Shaping a minibinder against a DUF4440 domain-containing protein

The target is a DUF4440 domain-containing protein from a Gammaproteobacteria bacterium.

Target sequence: MKLSHSVFLLSLLFSPPLFAQQDDESQIIENVQQMWNAVSENDLEKYLSYIHPDYSVFGEGDVYLHEGKAKERIDYADYLGRASGVRTFMHQPKVTVRGDTAWLTYHWNDAGYIKGERFTSRGKSTRLFVKEDGKWLCIHSHFTAIP

Starting binder sequence: GMTLDEIIAKTREVRNPAELRAFIEELKAEGAPKEFINALEMKLQSYHGPDRELSAEEIRTLVELAEVFAPDE

Predicted starting complex, target first:
Amino acid sequence: MKLSHSVFLLSLLFSPPLFAQQDDESQIIENVQQMWNAVSENDLEKYLSYIHPDYSVFGEGDVYLHEGKAKERIDYADYLGRASGVRTFMHQPKVTVRGDTAWLTYHWNDAGYIKGERFTSRGKSTRLFVKEDGKWLCIHSHFTAIP
Amino acid sequence: GMTLDEIIAKTREVRNPAELRAFIEELKAEGAPKEFINALEMKLQSYHGPDRELSAEEIRTLVELAEVFAPDE
């Protein structure tokens, strides 16, 4: 009993979940930044590589939930066909990890061109993630525009 | 009002969150582009401790915000 308790306590001092949580938080933020880099690069496949098959989104100004990675592909392909020079900045990111699920909240600003006309926008978002096969995939997003 | 070059030069001079807050108030008083002011306010809330020295990378980000959001449409 005492020997098994001591071994158990030693394993708790080297808890992988705490160390993995810190790496997971950094990876989730990096993934969103890479999704935005994919937008700037006009690289639809790179963007979609971070999206879970069961993705859903409450988009800016959308009345209804949009569901499915196939829908996201269509919507983003259309957007990338009209947009250029998009730069997006993340502010106040906060990640919470619970096992193989996580959520991220942040504020954002972006600027770019739609059909050659300059735009700027800003807002706040919540994104949900699941970890599958060692990779964090975005499974849900909620965007709220701020005027 | 301030020119884009003046905005960028002054943004490079920011050293800590207290100076960023003061710069934001100066930008408001000078009528600088609202989108740039909004971006700086959002970024300022990421920084804690009014006297913490901003890193070179953090200052570079502020300058990028000026380059992206301070030009008039």
């Amino acid at each position: 009993m005492k020997l098994s308790h001591s071994v158990f306590l030693l394993s708790l001092l080297f808890s992988p979940p705490l160390f993995a949580q810190q790496d997971d938080e950094s990876q989730i933020i990096e993934n969103v930044q890479q999704m935005w880099n994919a937008v700037s690069e006009n690289d639809l496949e790179k963007y979609l590589s971070y999206i879970h098959p069961d993705y859903s989104v409450f988009g800016e100004g959308d009345v209804y939930l949009h569901e499915g990675k196939a829908k996201e592909r269509i919507d983003y392909a259309d957007y990338l066909g009209r947009a250029s020079g998009v730069r997006t900045f993340m502010h106040q990111p906060k990640v919470t990890v619970r096992g193989d699920t996580a959520w991220l909240t942040y504020h954002w600003n972006d600027a770019g061109y739609i059909k050659g006309e300059r735009f700027t926008s800003r807002g706040k978002s919540t994104r949900l993630f699941v970890k599958e096969d060692g990779k964090w995939l975005c499974i849900h997003s909620h965007f709220t525009a701020i005027p | 009002g301030m020119t884009l070059d003046e905005i960028i030069a002054k943004t490079r001079e920011v050293r800590n969150p207290a100076e960023l807050r003061a710069f934001i108030e100066e930008l408001k008083a000078e009528g600088a582009p609202k989108e740039f002011i909004n971006a700086l306010e959002m970024k300022l809330q990421s920084y804690h401790g009014p006297d913490r020295e901003l890193s070179a990378e953090e200052i570079r980000t502020l300058v990028e915000l000026a380059e992206v959001f301070a030009p008039d449409e």

Everything we say here about structures and binding comes from computed predictions rather than measurements.

We begin with E35D+L65M. The binder's E35, in helix 3, rests against target T120, and L65, in helix 4, lies on target F89 and H91. The modelled interaction gets stronger. D35 adds a hydrogen bond to T120, M65 keeps leucine's partners, and binder A39 and T61 settle onto target N109 and F89, respectively. The shorter acid and the more flexible methionine may let the helices seat better, though we cannot divide the credit. This variant becomes our template, the best design so far, on which we build.

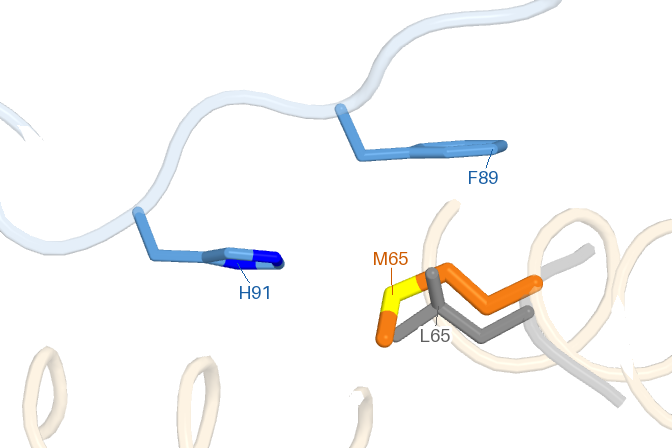
L65M beside target F89 and H91, with the old side chain in gray, the new one in orange and target residues in blue. Each close-up shows one of several predicted models, with close polar atoms joined by dashes; the text goes by what most predictions agree on, which may be fewer bonds.

Next comes F69D, in helix 4, where the phenylalanine covers target F89, N109, D110 and A111. This is predicted to diminish binding sharply. The aspartate only grazes N109, and the binder shifts position. A small charged group probably cannot replace a broad nonpolar ring, especially near the target's acidic D110.

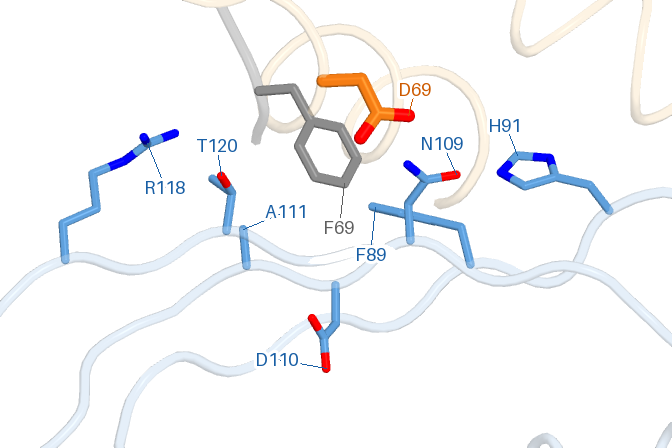
F69D with target F89, N109, D110 and A111.

In M65Y+E73Q, we change the methionine on target F89 and H91, along with a binder loop glutamate that hardly reaches target R118. The modelled interaction gets much weaker. Y65 keeps both partners and Q73 makes no lasting contact, while binder K43 loses its hold on target M90 and H91. The rigid ring may push helix 3 aside, although the lost negative charge could also matter.

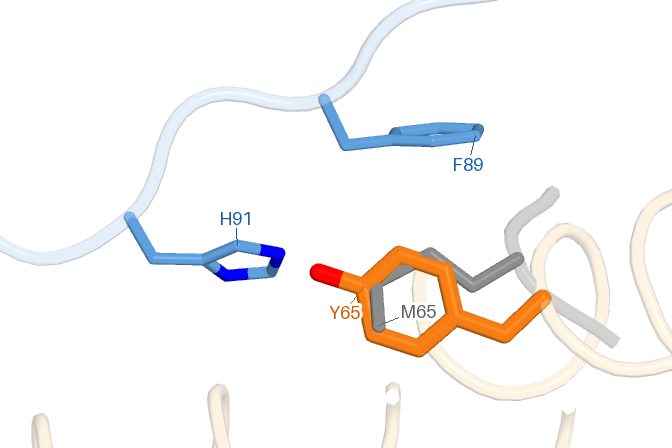
M65Y next to target F89 and H91.

Now take N38D+Q45G, both in helix 3. N38 leans on target R122, and Q45 on target Q92. The pair is predicted to boost binding. D38 forms a salt bridge with R122, while G45 all but lets go of Q92. Even though binder K34 now sits near the like-charged R122, the new bridge is a plausible source of the gain; the glycine may contribute too. Both substitutions join the template.

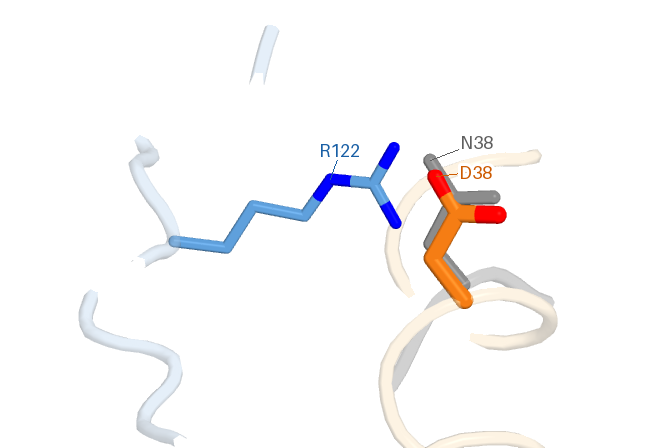
N38D facing target R122.

P71K replaces a binder loop proline that just brushes target R118. The prediction is that this is harmful. The lysine hardly touches R118 either, but binder K43 and S46 lose their hydrogen bonds to the backbone of target M90 and Q92, although K43 gains a backbone bond to Q92. The local contacts do not explain these distant changes.

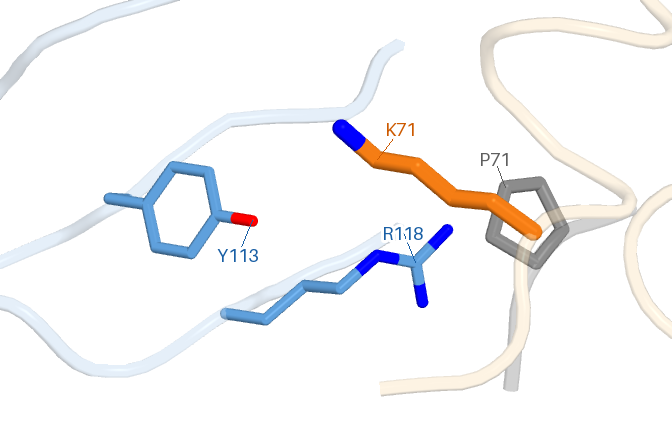
P71K near target Y113 and R118.

With S46L+F69L, we alter a helix 3 serine that hydrogen-bonds to the backbone of target Q92, and the ring spanning target F89 and N109 through A111. Predicted binding falls steeply. L46 touches Q92 without the hydrogen bond, and L69 reaches only F89 and N109. Either loss could be responsible, since leucine has neither serine's hydroxyl nor phenylalanine's flat face.

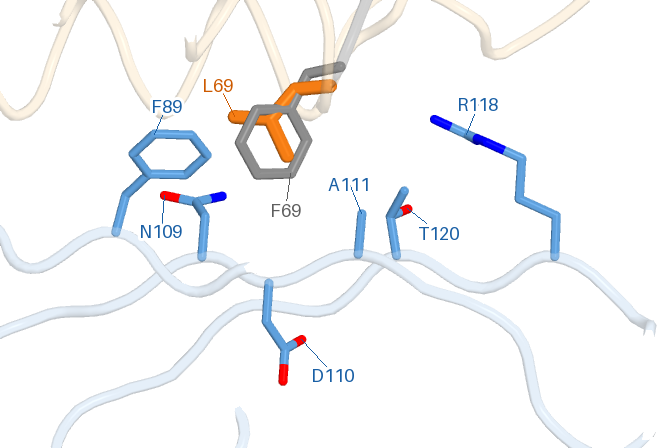
F69L among target F89, N109, D110 and A111.

D38N+F69R changes the aspartate bridging to target R122 and, again, the ring over target F89 and its neighbors. Here the modelled interaction gets weaker. N38 still touches R122 but cannot form a salt bridge, and R69 leaves the ring's patch for target T120. Giving up both the charge pair and the aromatic cover probably accounts for the decline.

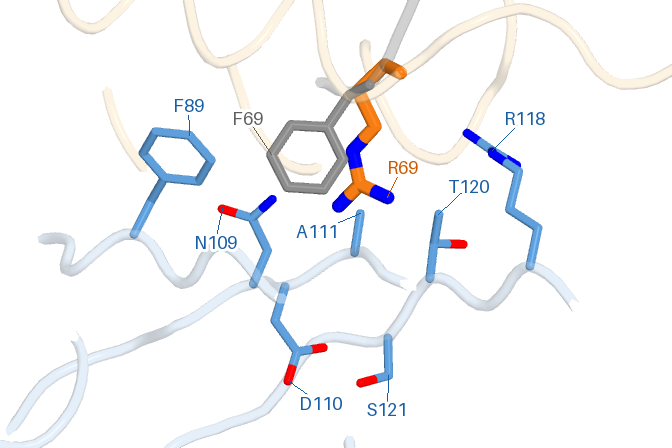
F69R with target F89, N109, A111 and T120.

We visit the same binder positions with D38H+F69V, starting from the bridge to target R122 and the ring against target F89 and N109 through A111. This combination is predicted to diminish binding. H38 lies against R122 and target I146, while V69 retains only F89. Binder D35 picks up a salt bridge to R122, apparently too little to compensate for the lost D38 bridge and the smaller side chain at 69.

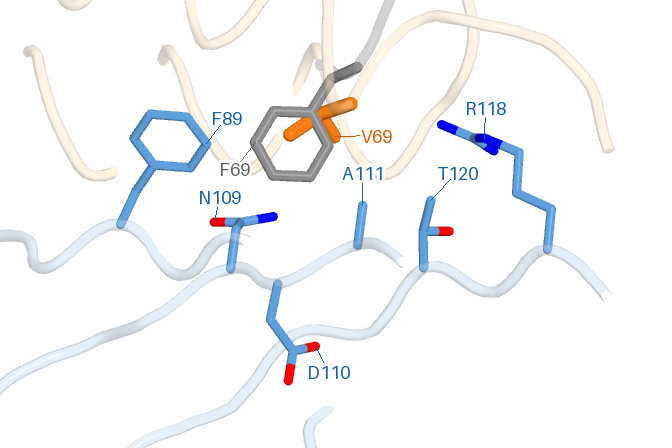
F69V with target F89, N109, D110 and A111.

Consider S46D on its own. The binder's serine touches target Q92 and hydrogen-bonds to its backbone. This substitution is predicted to be helpful. The aspartate keeps a hydrogen bond to that backbone and now rests against target H91. A carboxylate is a good acceptor, and it may suit the neighboring histidine better than a hydroxyl does. We carry D46 forward in the template.

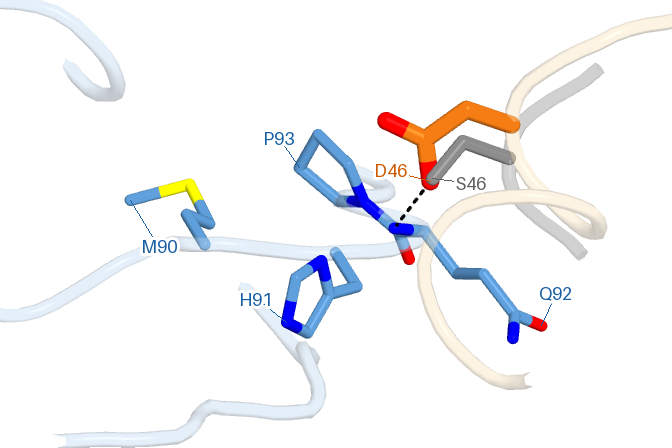
S46D alongside target H91 and Q92.

K43A changes a helix 3 lysine that lies along target H91 and hydrogen-bonds to the backbone of target M90. The modelled interaction gets weaker. Alanine still touches H91 and makes a backbone hydrogen bond to target Q92, but the link to M90 is gone. The lysine's reach and its donor tip therefore seem to matter.

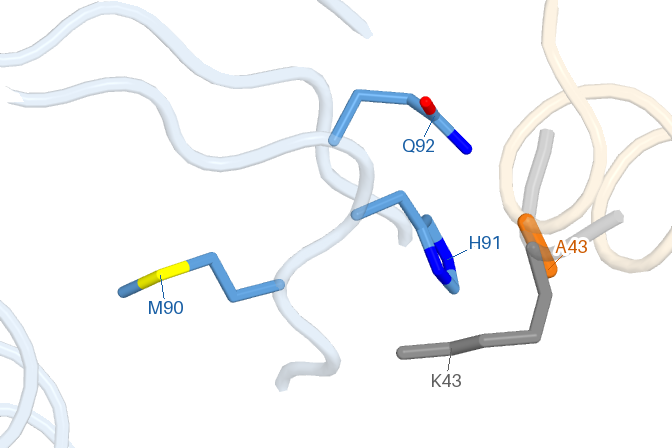
K43A beside target M90, H91 and Q92.

In G45L+E64R, the glycine is scarcely in contact with target Q92, while E64, in helix 4, forms a salt bridge with target R87 and touches F89. The pair is predicted to be very harmful. L45 gains contact with Q92 and target H107, but R64 puts a positive charge beside R87, and binder M42 loses its backbone hydrogen bond to Q92. Turning attraction into repulsion is the likeliest cause, though the leucine may share the blame.

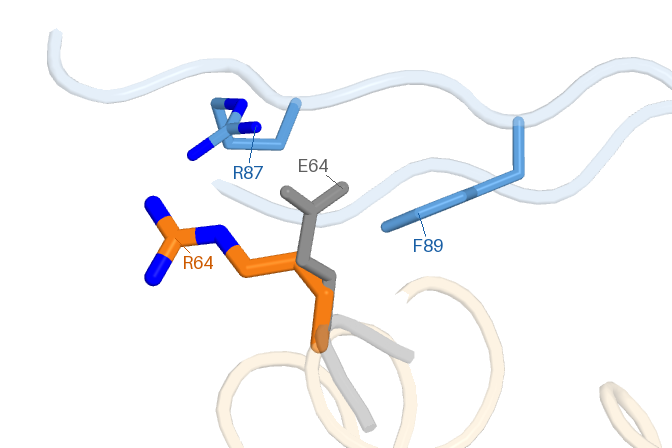
E64R opposite target R87 and F89.

M42L+M65R takes on two binder methionines. M42, in helix 3, lies against target H91, H107 and R122, and M65 against target F89 and H91. The modelled interaction becomes far weaker. L42 keeps those side-chain partners and adds target N109, whereas R65 loses H91, and binder K43 lets go of target M90. We might suspect the arginine, which brings charge between aromatic rings, but this variant cannot isolate it.

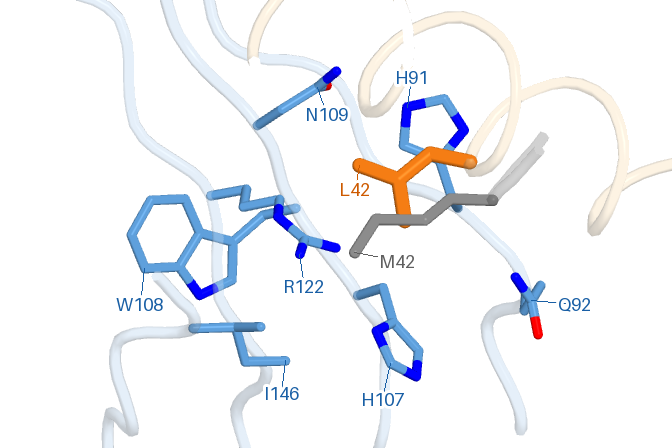
M42L surrounded by target H91, H107, N109 and R122.

K43A+M65R combines two substitutions we have seen, at the lysine bonded to target M90 and the methionine on target F89 and H91. Together they are predicted to diminish binding greatly. A43 loses M90 and only skims H91, while R65 touches both rings. Because the drop exceeds that of K43A alone, arginine at 65 appears to carry a cost even when the contacts persist.

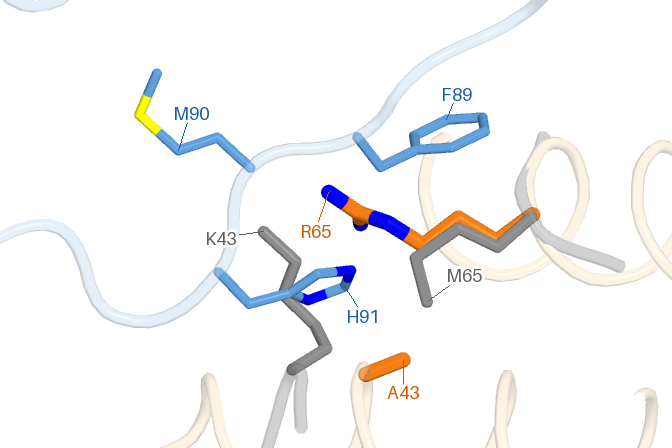
M65R and K43A with target F89, M90 and H91.

We turn to T61S+E64G in helix 4. Both original residues touch target F89, and E64 also pairs with target R87. Binding is predicted to suffer badly. Neither replacement makes much contact with F89, and the salt bridge disappears. Trimming both side chains probably leaves the target ring poorly covered, and glycine may loosen the helix as well.

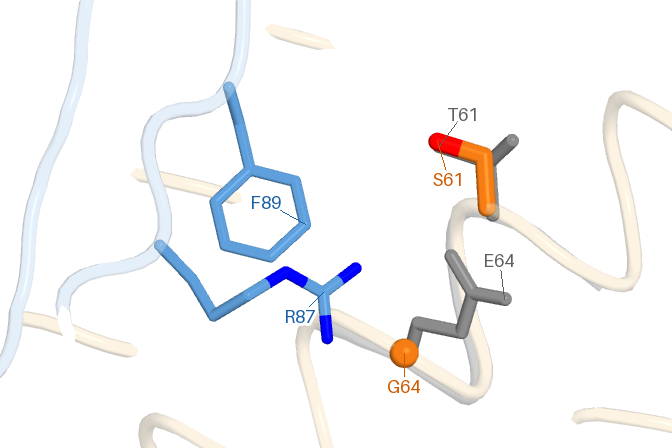
E64G and T61S near target R87 and F89.

E64L+M65K changes the glutamate paired with target R87 and the adjacent methionine on target F89 and H91. The modelled interaction weakens substantially. L64 keeps F89 but has no salt bridge. K65 touches F89 and hydrogen-bonds to H91 and target N109, while binder K43 loses its bond to target M90. The new hydrogen bonds apparently do not repay the lost charge pair and the likely cost of tucking a lysine into the interface.

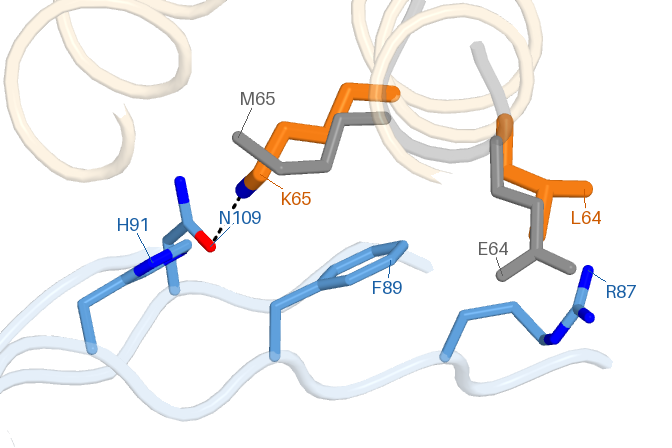
M65K and E64L with target R87, F89, H91 and N109.

F69Y adds a hydroxyl to the binder ring that covers target F89, N109, D110 and A111. It is predicted to be harmful. Tyrosine keeps all those partners, reaches target T120 and hydrogen-bonds to the D110 backbone, while binder M42 slips off target R122. The contacts alone give no clear explanation; perhaps stripping water from the hydroxyl costs more than its bond returns.

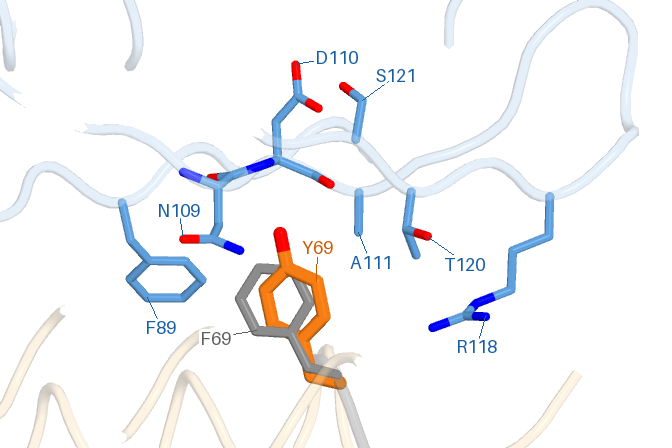
F69Y with target F89, N109, D110, A111 and T120.

Now for M42K+V68L. The methionine touches target H91, H107 and R122, and V68, in helix 4, lies on target R87 and F89, with a backbone hydrogen bond to target R118. The pair is predicted to be harmless, with no real gain. L68 preserves valine's contacts, and K42 keeps both histidines but leaves R122, which forms a salt bridge with binder D35. Lysine's long carbon chain may stand in for methionine, or the two effects may cancel. The template stays as it is.

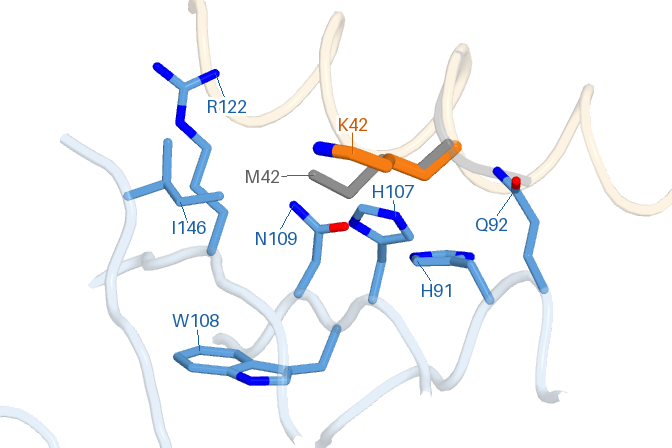
M42K with target H91, H107 and R122.

In K43N+D46I, we replace the binder residues that flank target H91 and hydrogen-bond to the backbone of target M90 and Q92, respectively. The modelled interaction gets much weaker. N43 bonds to H91 instead of M90, and I46 lies against H91, Q92 and target H107, bonding to Q92 only through its own backbone. Farther along, binder D38 loses target R122, and D35 trades its hydrogen bond to target T120 for a salt bridge to R118. Changing these polar anchors seems to reseat helix 3.

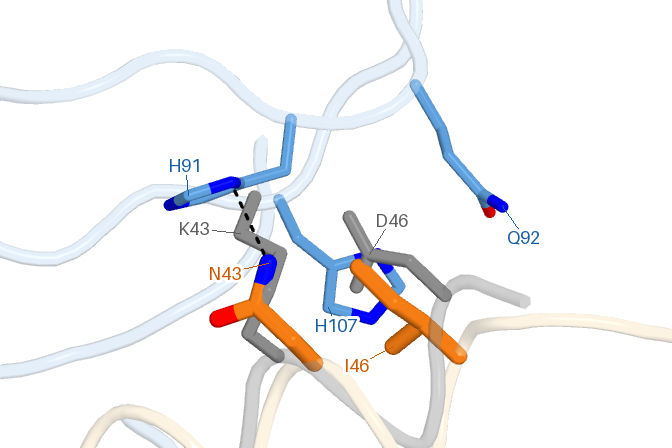
D46I and K43N near target H91, Q92 and H107, with the old binder laid onto the new pose.

Our best design, then, is the template carrying E35D+N38D+Q45G+S46D+L65M. It has a confidently modelled interface and is predicted to bind far better than the starting design.

Final binder sequence: GMTLDEIIAKTREVRNPAELRAFIEELKAEGAPKDFIDALEMKLGDYHGPDRELSAEEIRTLVEMAEVFAPDE

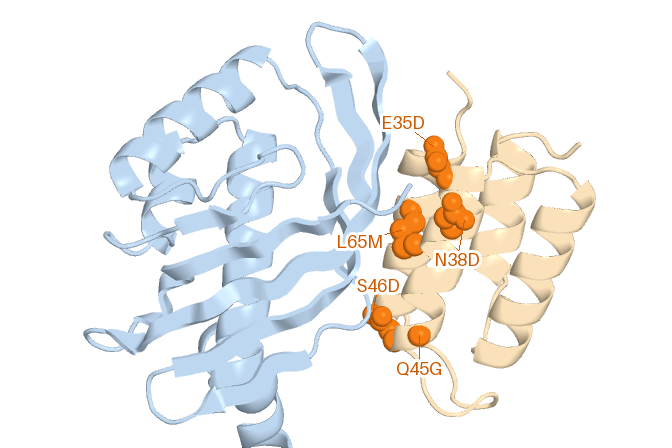
The whole final complex, with the target in pale blue, the binder in pale orange and the side chains that differ from the start as orange spheres.

So what does this target want? The predictions favor nonpolar cover from helix 4 over the strand surface around target F89 and H91. That means phenylalanine at binder position 69 and methionine at 65, supported by T61 and V68. Around that patch they favor acids, with binder E64 facing target R87, D38 facing R122, and D35 hydrogen-bonding to T120. Along target M90 to Q92, they favor a long donor, lysine, at binder position 43 and a short acceptor, aspartate, at 46. Binder M42 covers target H91 and H107, though lysine there is tolerated together with leucine at 68.

The predictions argue against replacing binder F69, even with tyrosine, and against lysine in place of P71. They also disfavor positive or bulky aromatic residues at 65, losing the acid at 64, and branched nonpolar residues at 46, although those lessons come from paired substitutions. On this surface, added contacts alone are a poor guide, and the models do best when the nonpolar cover, salt bridges and hydrogen bonds to the target's backbone are all kept together.